Mutational steps in a nanobody against an RNA-binding protein from Oscillospiraceae

The target is an RNA-binding protein from Oscillospiraceae, possibly a single domain of it, and the binder is a nanobody.

Target sequence: MAKKKEEAKALLYKGRQLVKRGNVIIYGDACDKYYLRMTILKTKMVEDVEVATYIYIELISSADDKTVKKAERQDMYEALDIGGFWLEEALGAN

Starting nanobody sequence: QVQLVESGGGSVQAGGSLRLSCAASGSTLSILPMGWFRQAPGKEREGVAALDRLLDTTYYANSVKGRFTVSLDNAKNTVYLQMNSLKPEDTALYYCAAGTLFTRYALLPSKYDYWGQGTQVTVSA

Modelled complex:
């Protein structure tokens, strides 16, 4: 059993579930009308630290799992900021 | 509500090593950054080393790079600071901190919500 990376890492961020499995991060709950999916597509080593450098961001409708908004960013912090804004707007929480 | 308990401080000669531990309890799923800060008498509290629990990204102050290593044991909710090649300038009260923000500014004290009581590290020449 050398690999446990496919198991989800579940945290809470701003009261919503934040789950990372491999290179995919799900923010929110698929039981809500929308959820966020962020996919880390490229990384690079910066001073011995692996840093995400290309992230695909999707706001997804839970009814049919279709992407209703998408973007690309080169910074994970920016990606979650933008994706989080989309999710809150779509769920009507302001 | 998160409680942080540090341990592992003490006195050591220059060139020596110490390992600090910080056990977190309470609402630990909400913790994103965890880090180590230090404060010497008459100086501002400064970030030493930190990590992000979502991405496992680590951050180090320039003054400690190559000498200190931060790591996390998720099963124990415990963050460690391995301090090697210690210098008298590393003498300070070391604090563990935890925050709820997802931020690249992991060495800024203002990004942290929970703080331990501190553990003294003294490095003699």
């Amino acid at each position: 059993m050398a690999k446990k990376k496919e198991e989800a890492k579940a945290l809470l961020y701003k009261g919503r579930q934040l789950v990372k499995r491999g290179n995919v991060i799900i923010y929110g709950d698929a039981c809500d009308k929308y959820y966020l999916r962020m996919t880390i597509l490229k990384t690079k080593m910066v001073e011995d630290v692996e840093v995400a450098t290309y992230i695909y961001i999707e706001l997804i409708s839970s009814a049919d799992d279709k992407t209703v908004k998408k973007a690309e960013r080169q910074d994970m912090y920016e990606a979650l900021d933008i994706g989080g804004f989309w999710l809150e707007e779509a769920l009507g929480a302001n | 509500q998160v409680q942080l308990v540090e341990s592992g401080g003490g006195s050591v000669q220059a060139g020596g090593s110490l390992r600090l531990s910080c056990a977190a309890s309470g609402s630990t799923l909400s913790i994103l950054p965890m880090g180590w800060f230090r404060q010497a008498p008459g100086k501002e509290r400064e970030g030493v080393a930190a990590l992000d629990r979502l991405l496992d990204t680590t951050y180090y102050a320039n003054s400690v790079k190559g000498r200190f290593t931060v790591s996390l044991d998720n099963a124990k909710n415990t963050v460690y600071l391995q301090m090697n090649s210690l210098k008298p300038e590393d003498t300070a009260l070391y604090y563990c901190a935890a925050g709820t923000l997802f931020t690249r500014y992991a060495l800024l004290p203002s990004k942290y919500d929970y703080w331990g009581q501190g553990t003294q590290v003294t490095v003699s020449a």

Nothing here has been measured: the structures and the effects on binding are all model predictions, and whether any of these designs really binds is unknown. Residues are numbered sequentially along each chain.

The variant L29S + T100N + F102L changes one CDR1 residue and two CDR3 residues of the nanobody, and it ranks worse than the parent, the starting nanobody. In the parent, binder F102 lies against target residues Y13, M76, Y77 and L80; L102 keeps only Y77 and L80. S29 retains both the backbone hydrogen bond and the contact with target L12 that L29 makes, and residue 100 stays at the edge of Y13 either way. The smaller, non-aromatic side chain at 102 may account for much of the loss, though the three mutations are not separated. The parent is unchanged.

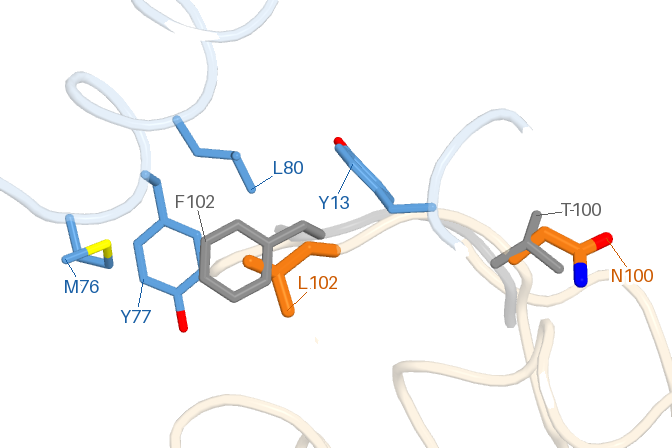
F102L and T100N in the nanobody, with the old side chains in gray, the new ones in orange and target residues Y13, M76, Y77 and L80 in blue. In every panel, a dashed line is a polar contact in that particular model; the description keeps to bonds found in a majority of the models.

The variant L29I makes a single change in CDR1, and its modelled interaction is far weaker than the parent's. L29 touches target L12 and pairs with it backbone to backbone; with I29 the model finds no reliable way to place the nanobody on the target. Leucine and isoleucine match in size and greasiness, so neither property explains the drop. The different branching of the side chain is a possible cause, but the contacts alone do not show it. The parent stays in place.

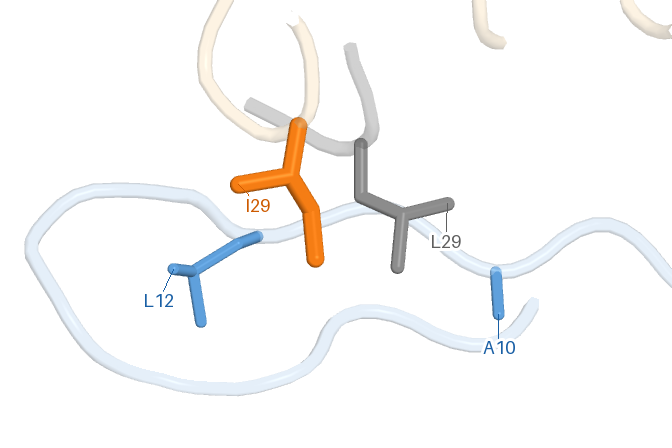
L29I in the nanobody, beside target residues A10 and L12.

The variant L55F + T58Y + F102E alters two CDR2 positions and one in CDR3, and it ranks far worse. In the parent, L55 rests on target K20 and M76, T58 only grazes V49, and F102 covers Y13, M76, Y77 and L80. None of these contacts can be relied on in the variant, whose predicted placement is uncertain. A negative charge at 102, where the parent has an aromatic ring among largely nonpolar neighbours, is a likely contributor, but the two added rings in CDR2 may matter too. The parent is kept.

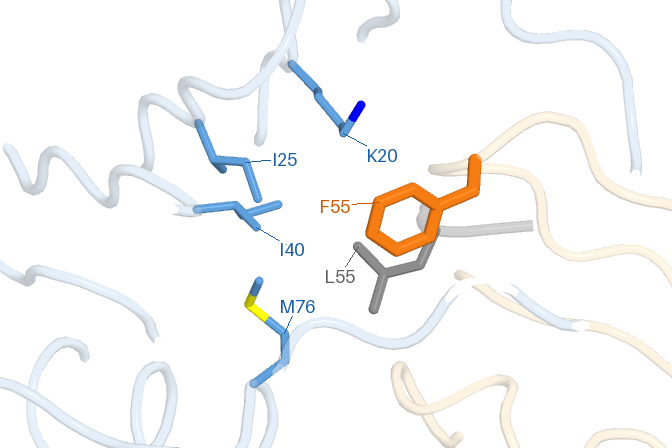
L55F in the nanobody, with target residues K20, I25, I40 and M76.

The variant Y59F removes one hydroxyl group from CDR2, and it ranks better than the parent. Y59 forms a hydrogen bond with target Y77, while F59 merely brushes the same residue. The contacts therefore do not explain the gain, since a visible interaction disappears. One possible inference is that the polar hydroxyl costs more to bury than its hydrogen bond returns. As the only change, Y59F can take the credit within the prediction, and F59 is carried into the new parent.

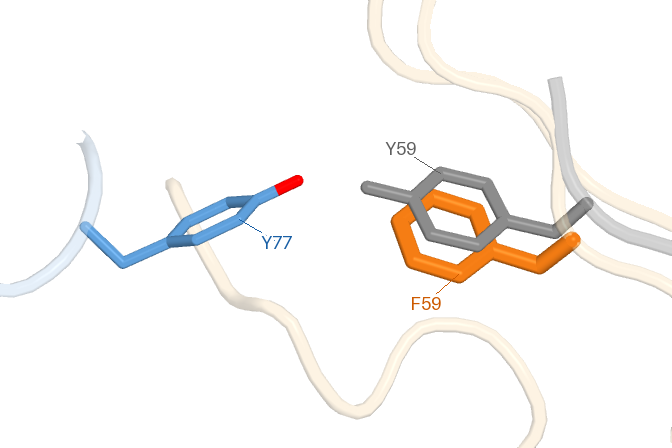
Y59F in the nanobody, next to target residue Y77.

The variant P33I + L101P + F102L combines a CDR1 change with two in CDR3, and it is predicted to weaken binding. Residue 33 has no lasting contact with the target before or after, and residue 101 stays marginal to Y13. L102 again reaches Y77 and L80 but not Y13 or M76, as expected of a smaller side chain. New contacts appear elsewhere, with D52 hydrogen-bonding to target Y77 and L55 touching it, yet they do not make up the difference. Which mutation costs most remains open, and the parent with F59 stands.

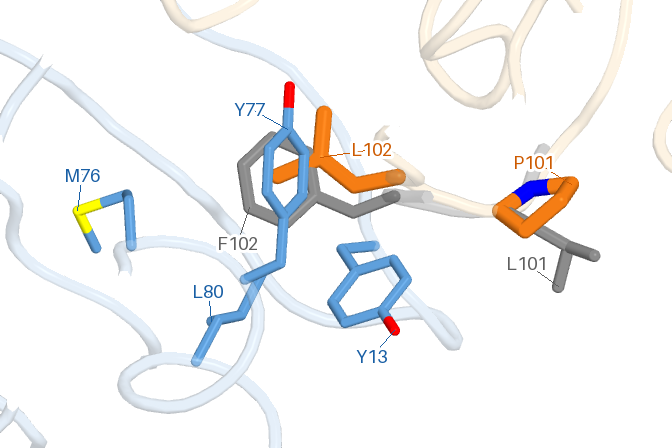
F102L and L101P in the nanobody, with target residues Y13, M76, Y77 and L80.

The variant L54E + T57Y + T58V rewrites three nearby CDR2 positions, and it ranks far worse. L54 sits against target L11, L18 and K20, while T57 and T58 make only slight contact around V49, with T57 also near Y77. The variant gives no dependable placement. Glutamate could in principle pair with K20, but its charge is probably a poor match for L11 and L18. Y57 and V58 change at the same time, so the blame cannot be assigned to one position. The parent does not change.

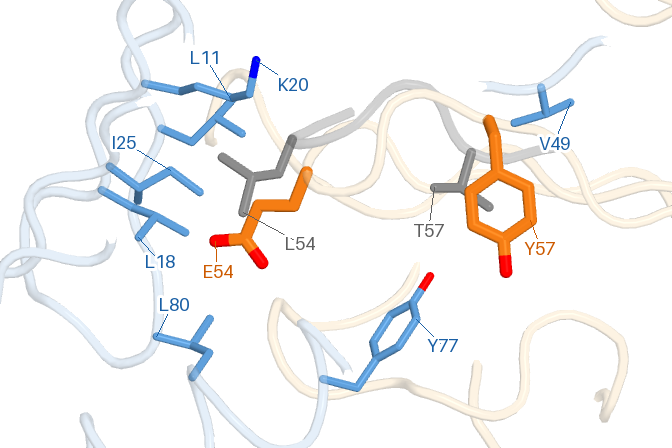
L54E and T57Y in the nanobody, with the variant laid onto the parent's pose and target residues L11, L18, K20, I25, V49, Y77 and L80 drawn.

The variant L55S + F59Q + F102V + R104L touches both CDR2 and CDR3, and its modelled interaction becomes much weaker. In the parent, L55 meets K20 and M76, F59 lies at the edge of Y77, F102 spans Y13, M76, Y77 and L80, and R104 forms a salt bridge with target D75 while lying against Y77. None of this survives as a trustworthy interface. The variant gives up nonpolar bulk and also the positive charge facing D75, either of which could hurt. The mutations cannot be told apart, and the parent remains.

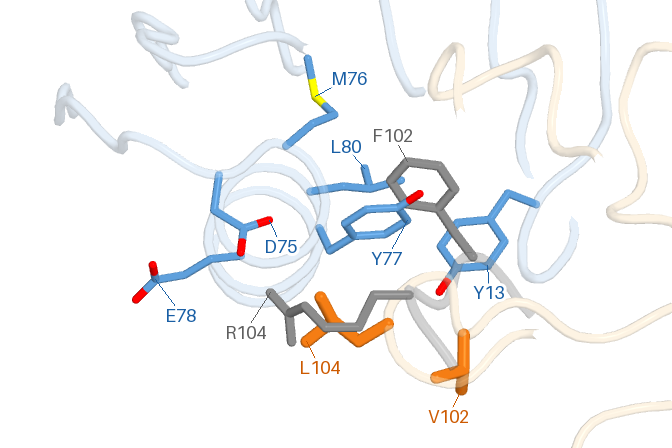
F102V and R104L in the nanobody, laid onto the parent's pose, with target residues Y13, D75, M76, Y77, E78 and L80.

The variant S30T + L32M + T57R + T100V spreads four changes over all three CDRs, and it ranks far worse. Most local contacts look familiar: residue 30 stays close to target L12, residue 32 still covers L11 and Y13, and residue 100 still skirts Y13. R57 leans on V49 more fully than T57 does. However, the whole pose shifts, and L29 loses its side-chain contact with L12. Placing a large charged side chain against a valine is a plausible source of the trouble, though not an isolated one. The parent is retained.

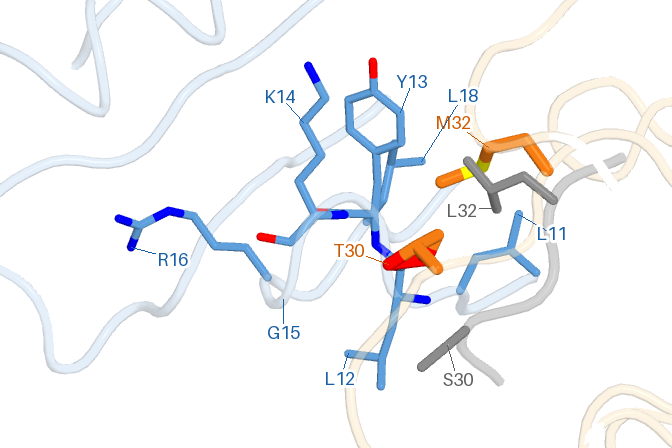
L32M and S30T in the nanobody, with target residues L11, L12, Y13, K14, G15, R16 and L18.

The variant S30T + L32I + L54F + A106L changes two CDR1 positions, one in CDR2 and one in CDR3, and it is predicted to strengthen binding. The clearest difference is at 54: L54 touches target L11, L18 and K20, whereas F54 covers K9, L11, L18, V19, K20 and I25. I32 keeps Y13 but loses L11, T30 stays near L12, and residue 106 has no steady contact. L55 trades K20 for Y77, T57 settles on V49, and F102 trades M76 for L18. The larger aromatic ring at 54 probably helps, but the four mutations arrive together. All four join F59 in the new parent.

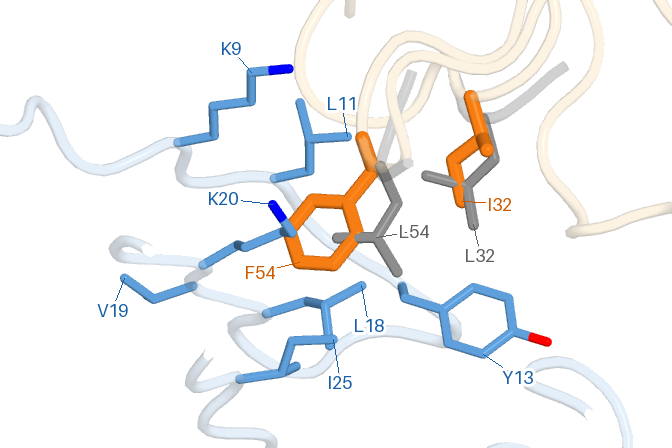
L54F and L32I in the nanobody, with target residues K9, L11, Y13, L18, V19, K20 and I25.

The variant L55S + F102Y + T103L alters one CDR2 residue and two neighbours in CDR3, and it ranks far worse than the parent. There, L55 touches M76 and Y77, F102 lies against Y13, L18, Y77 and L80, and the backbone of T103 hydrogen-bonds to Y77. The model loses confidence in all of these. Serine is small and polar where leucine offers a nonpolar surface to M76, which may be part of the cost. Y102 adds only a hydroxyl to the ring, and its own effect is unknown. The parent carries on unaltered.

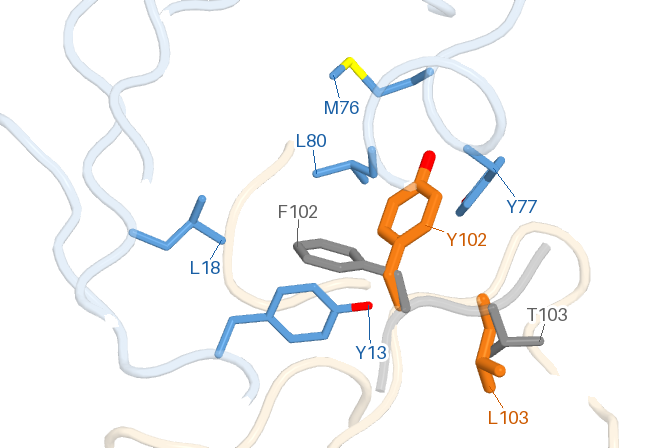
F102Y and T103L in the nanobody, laid onto the parent's pose, with target residues Y13, L18, M76, Y77 and L80.

The variant F54N + T100V + L101G brings one CDR2 mutation together with two in CDR3, and the prediction is for much weaker binding. F54 holds the broad contact with K9, L11, L18, V19, K20 and I25, while T100 and L101 make only light contact, T100 with Y13 and L101 with Y13 and K14. No reliable pose remains. Asparagine is smaller and polar, so it is a poor substitute for phenylalanine beside L11, L18 and I25. That makes 54 the likeliest source of the loss without proving it. The parent keeps F54.

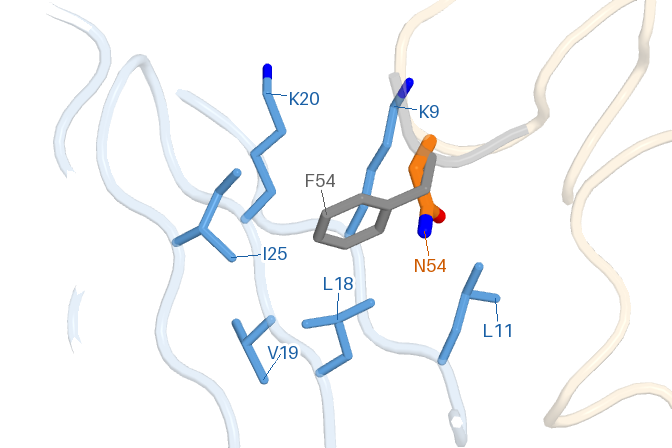
F54N in the nanobody, laid onto the parent's pose, with target residues K9, L11, L18, V19, K20 and I25.

The variant R104G strips a CDR3 position of its side chain, and it ranks worse. R104 forms a salt bridge with target D75 and rests on Y77; G104 only skims Y77. The interface adjusts, with D52 gaining a hydrogen bond to Y77 and F102 reaching M76, but F102 leaves L18 and the backbone hydrogen bond from T103 to Y77 disappears. Losing the positive charge opposite D75 is the simplest explanation. Because nothing else is mutated, the predicted penalty belongs to this position. R104 stays in the parent.

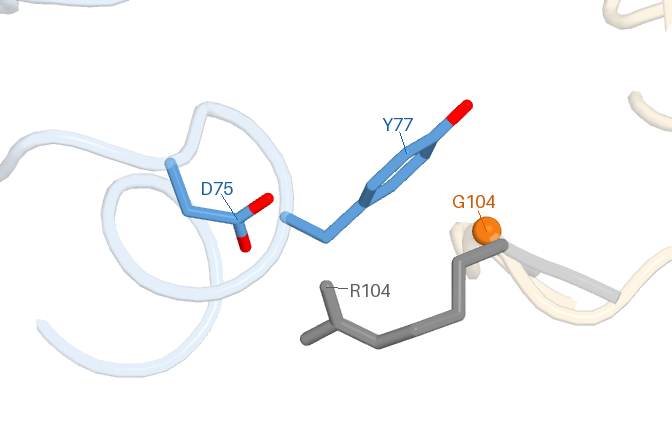
R104G in the nanobody, with target residues D75 and Y77.

The variant F54I tests one CDR2 position by itself, and its modelled interaction is weaker than the parent's. F54 touches K9, L11, L18, V19, K20 and I25, but I54 holds on to L18 alone. Nearby, L55 loses Y77, T57 loses V49, and F102 exchanges L18 for M76. Isoleucine is nonpolar too, so the likely shortfall is its smaller size and lack of an aromatic ring. The parent is not replaced.

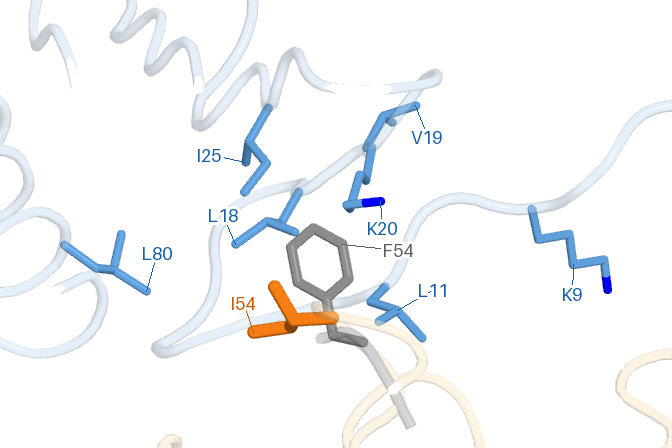
F54I in the nanobody, with target residues K9, L11, L18, V19, K20, I25 and L80.

The variant F54E + T57L + T58Q + L101W makes three changes in CDR2 and one in CDR3, and it ranks far worse. The parent's F54 has its wide contact with the target, T57 sits on V49, T58 is peripheral to V49, and L101 lies at the fringe of Y13 and K14. The variant has no dependable pose in which to compare them. Replacing a large ring with a charged side chain beside L11, L18 and I25 is the most probable problem. The effects of L57, Q58 and W101 are hidden within the combination. The parent remains as it was.

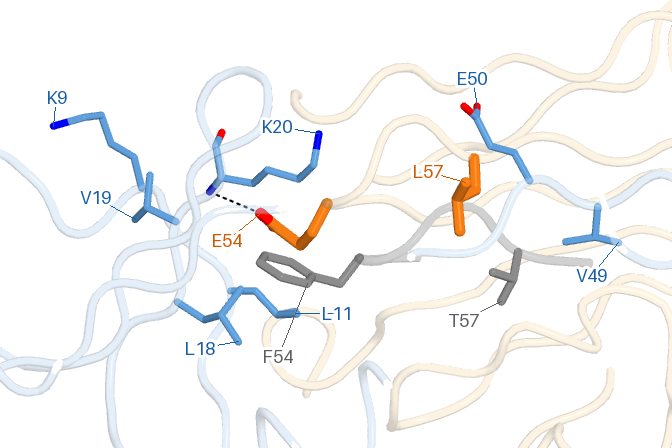
F54E and T57L in the nanobody, with target residues K9, L11, L18, V19, K20, V49 and E50.

The variant L29I + D56L + T58V pairs a CDR1 mutation with two in CDR2, and it is predicted to weaken binding greatly. L29 contributes its contact and backbone pairing with L12, D56 forms a salt bridge with target K9, and T58 scarcely meets V49. The variant's interface cannot be placed with confidence. L29I alone gives a similarly large drop in the starting nanobody, so it could be enough here as well. Losing the negative charge opposite K9 may add to the cost, but this variant cannot show how much. The parent holds its place.

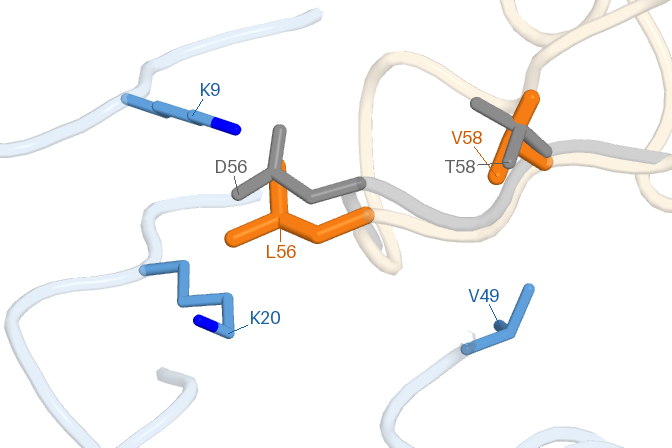
D56L and T58V in the nanobody, laid onto the parent's pose, with target residues K9, K20 and V49.

The variant P33Q + T57L + S110E changes one position in each CDR, and it ranks better than the parent. Residues 33 and 110 have no steady contact with the target in either version. At 57, threonine touches only V49, whereas leucine reaches V49, V51 and Y77. A larger nonpolar side chain suits the two valines, so L57 offers a reasonable explanation for the gain. Even so, indirect effects of Q33 and E110 cannot be excluded. All three mutations pass into the new parent.

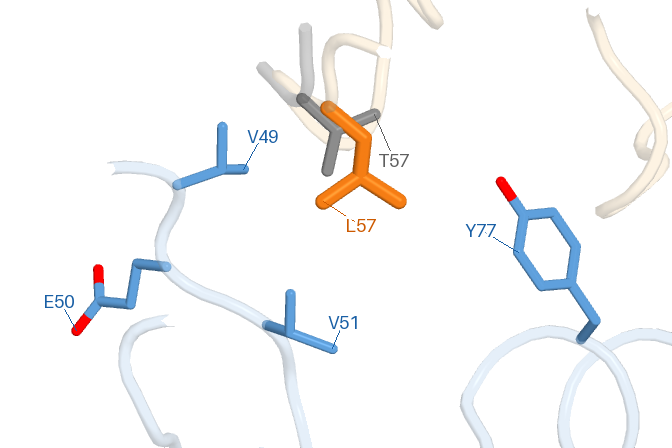
T57L in the nanobody, with target residues V49, E50, V51 and Y77.

The variant D52R + L101R + T103Y + R104K replaces one CDR2 residue and three in CDR3, and it ranks far worse. In the parent, D52 lies just within reach of Y77, L101 rests on K14, the backbone of T103 hydrogen-bonds to Y77, and R104 bridges to D75. The variant has no credible interface. K104 keeps the positive charge, so a missing charge at that position cannot be the reason. R101 would bring a positive charge close to K14, and repulsion there is one possible factor among four changes. The parent is left intact.

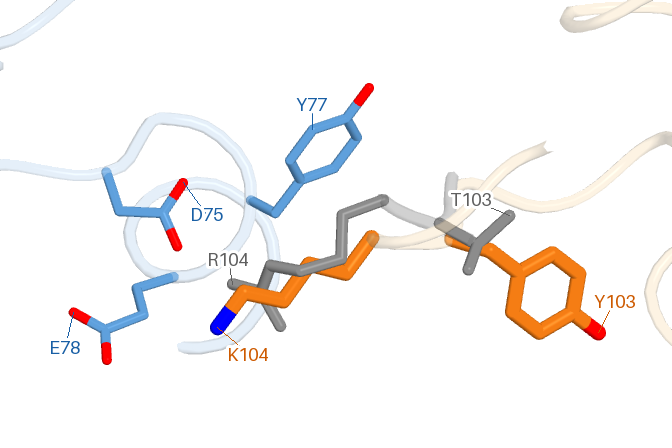
R104K and T103Y in the nanobody, laid onto the parent's pose, with target residues D75, Y77 and E78.

The variant R53M + F54I + L57N + R104M modifies three CDR2 positions and one in CDR3, and its modelled interaction is far weaker. In the parent, the backbones of R53 and F54 hydrogen-bond to K9, R53 also touches L11, F54 spreads across its wide patch, L57 covers V49, V51 and Y77, and R104 pairs with D75. All of these become uncertain. F54I and the loss of R104's charge each rank worse in single-mutation variants, so their combination is a plausible burden, with polar N57 perhaps adding to it. The parent is unchanged.

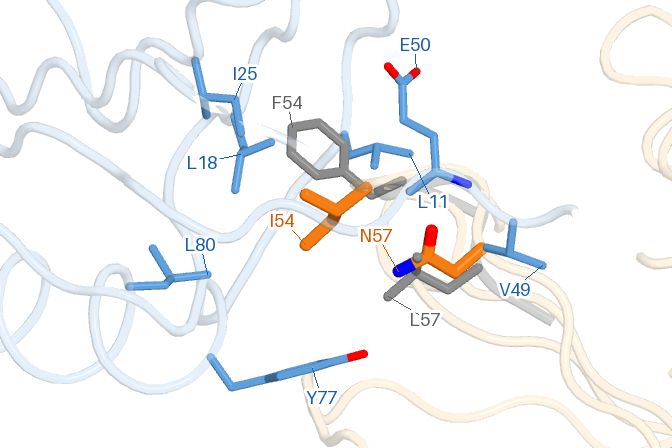
F54I and L57N in the nanobody, with target residues L11, L18, I25, V49, E50, Y77 and L80.

The best design overall is therefore the parent that carries S30T + L32I + P33Q + L54F + T57L + Y59F + A106L + S110E, and it ranks far better than the starting nanobody.

Final nanobody sequence: QVQLVESGGGSVQAGGSLRLSCAASGSTLTIIQMGWFRQAPGKEREGVAALDRFLDLTFYANSVKGRFTVSLDNAKNTVYLQMNSLKPEDTALYYCAAGTLFTRYLLLPEKYDYWGQGTQVTVSA

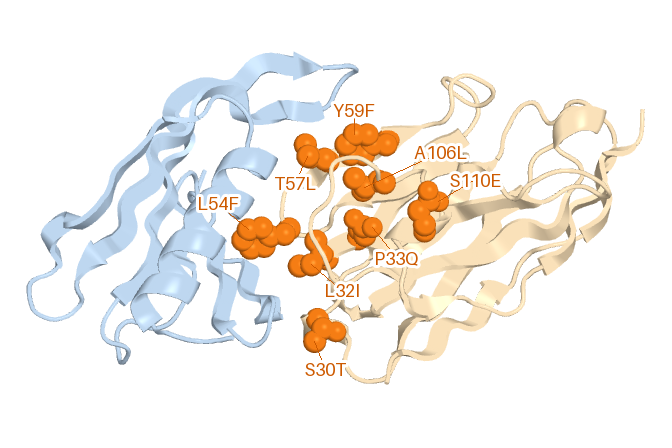
The whole final complex, with the target in pale blue, the nanobody in pale orange and the side chains that differ from the start as orange spheres.

For this target, the predictions favor a nanobody that lays nonpolar side chains over the exposed strands and places a few charges precisely around them. Position 54 carries the broadest contact, across K9, L11, L18, V19, K20 and I25, and a large aromatic side chain is favored there. Isoleucine alone ranks worse, and the variants with glutamate or asparagine rank far worse, though always alongside other mutations. Position 57 appears to want a mid-sized nonpolar side chain against V49 and V51; leucine is in the best design, but it has never been tested alone.

Position 29 favors leucine beside L12, since isoleucine alone is costly. Position 59 favors phenylalanine over tyrosine, even though a hydrogen bond is lost. At 102, phenylalanine is the safest choice near Y13, L18, Y77 and L80: every variant that replaces it ranks lower, but none isolates it. The same caution applies to leucine at 55, near M76 and Y77.

Among the charges, arginine at 104 opposite D75 has the clearest support, because removing its side chain alone weakens the modelled interaction. Aspartate at 56 facing K9 and lysine at 65 facing E47 look well matched, but the first changes only in a combination and the second never changes. What the predictions advise against is charge or small polar groups at 54, and exchanging leucine for isoleucine at 29 as if the two were equivalent.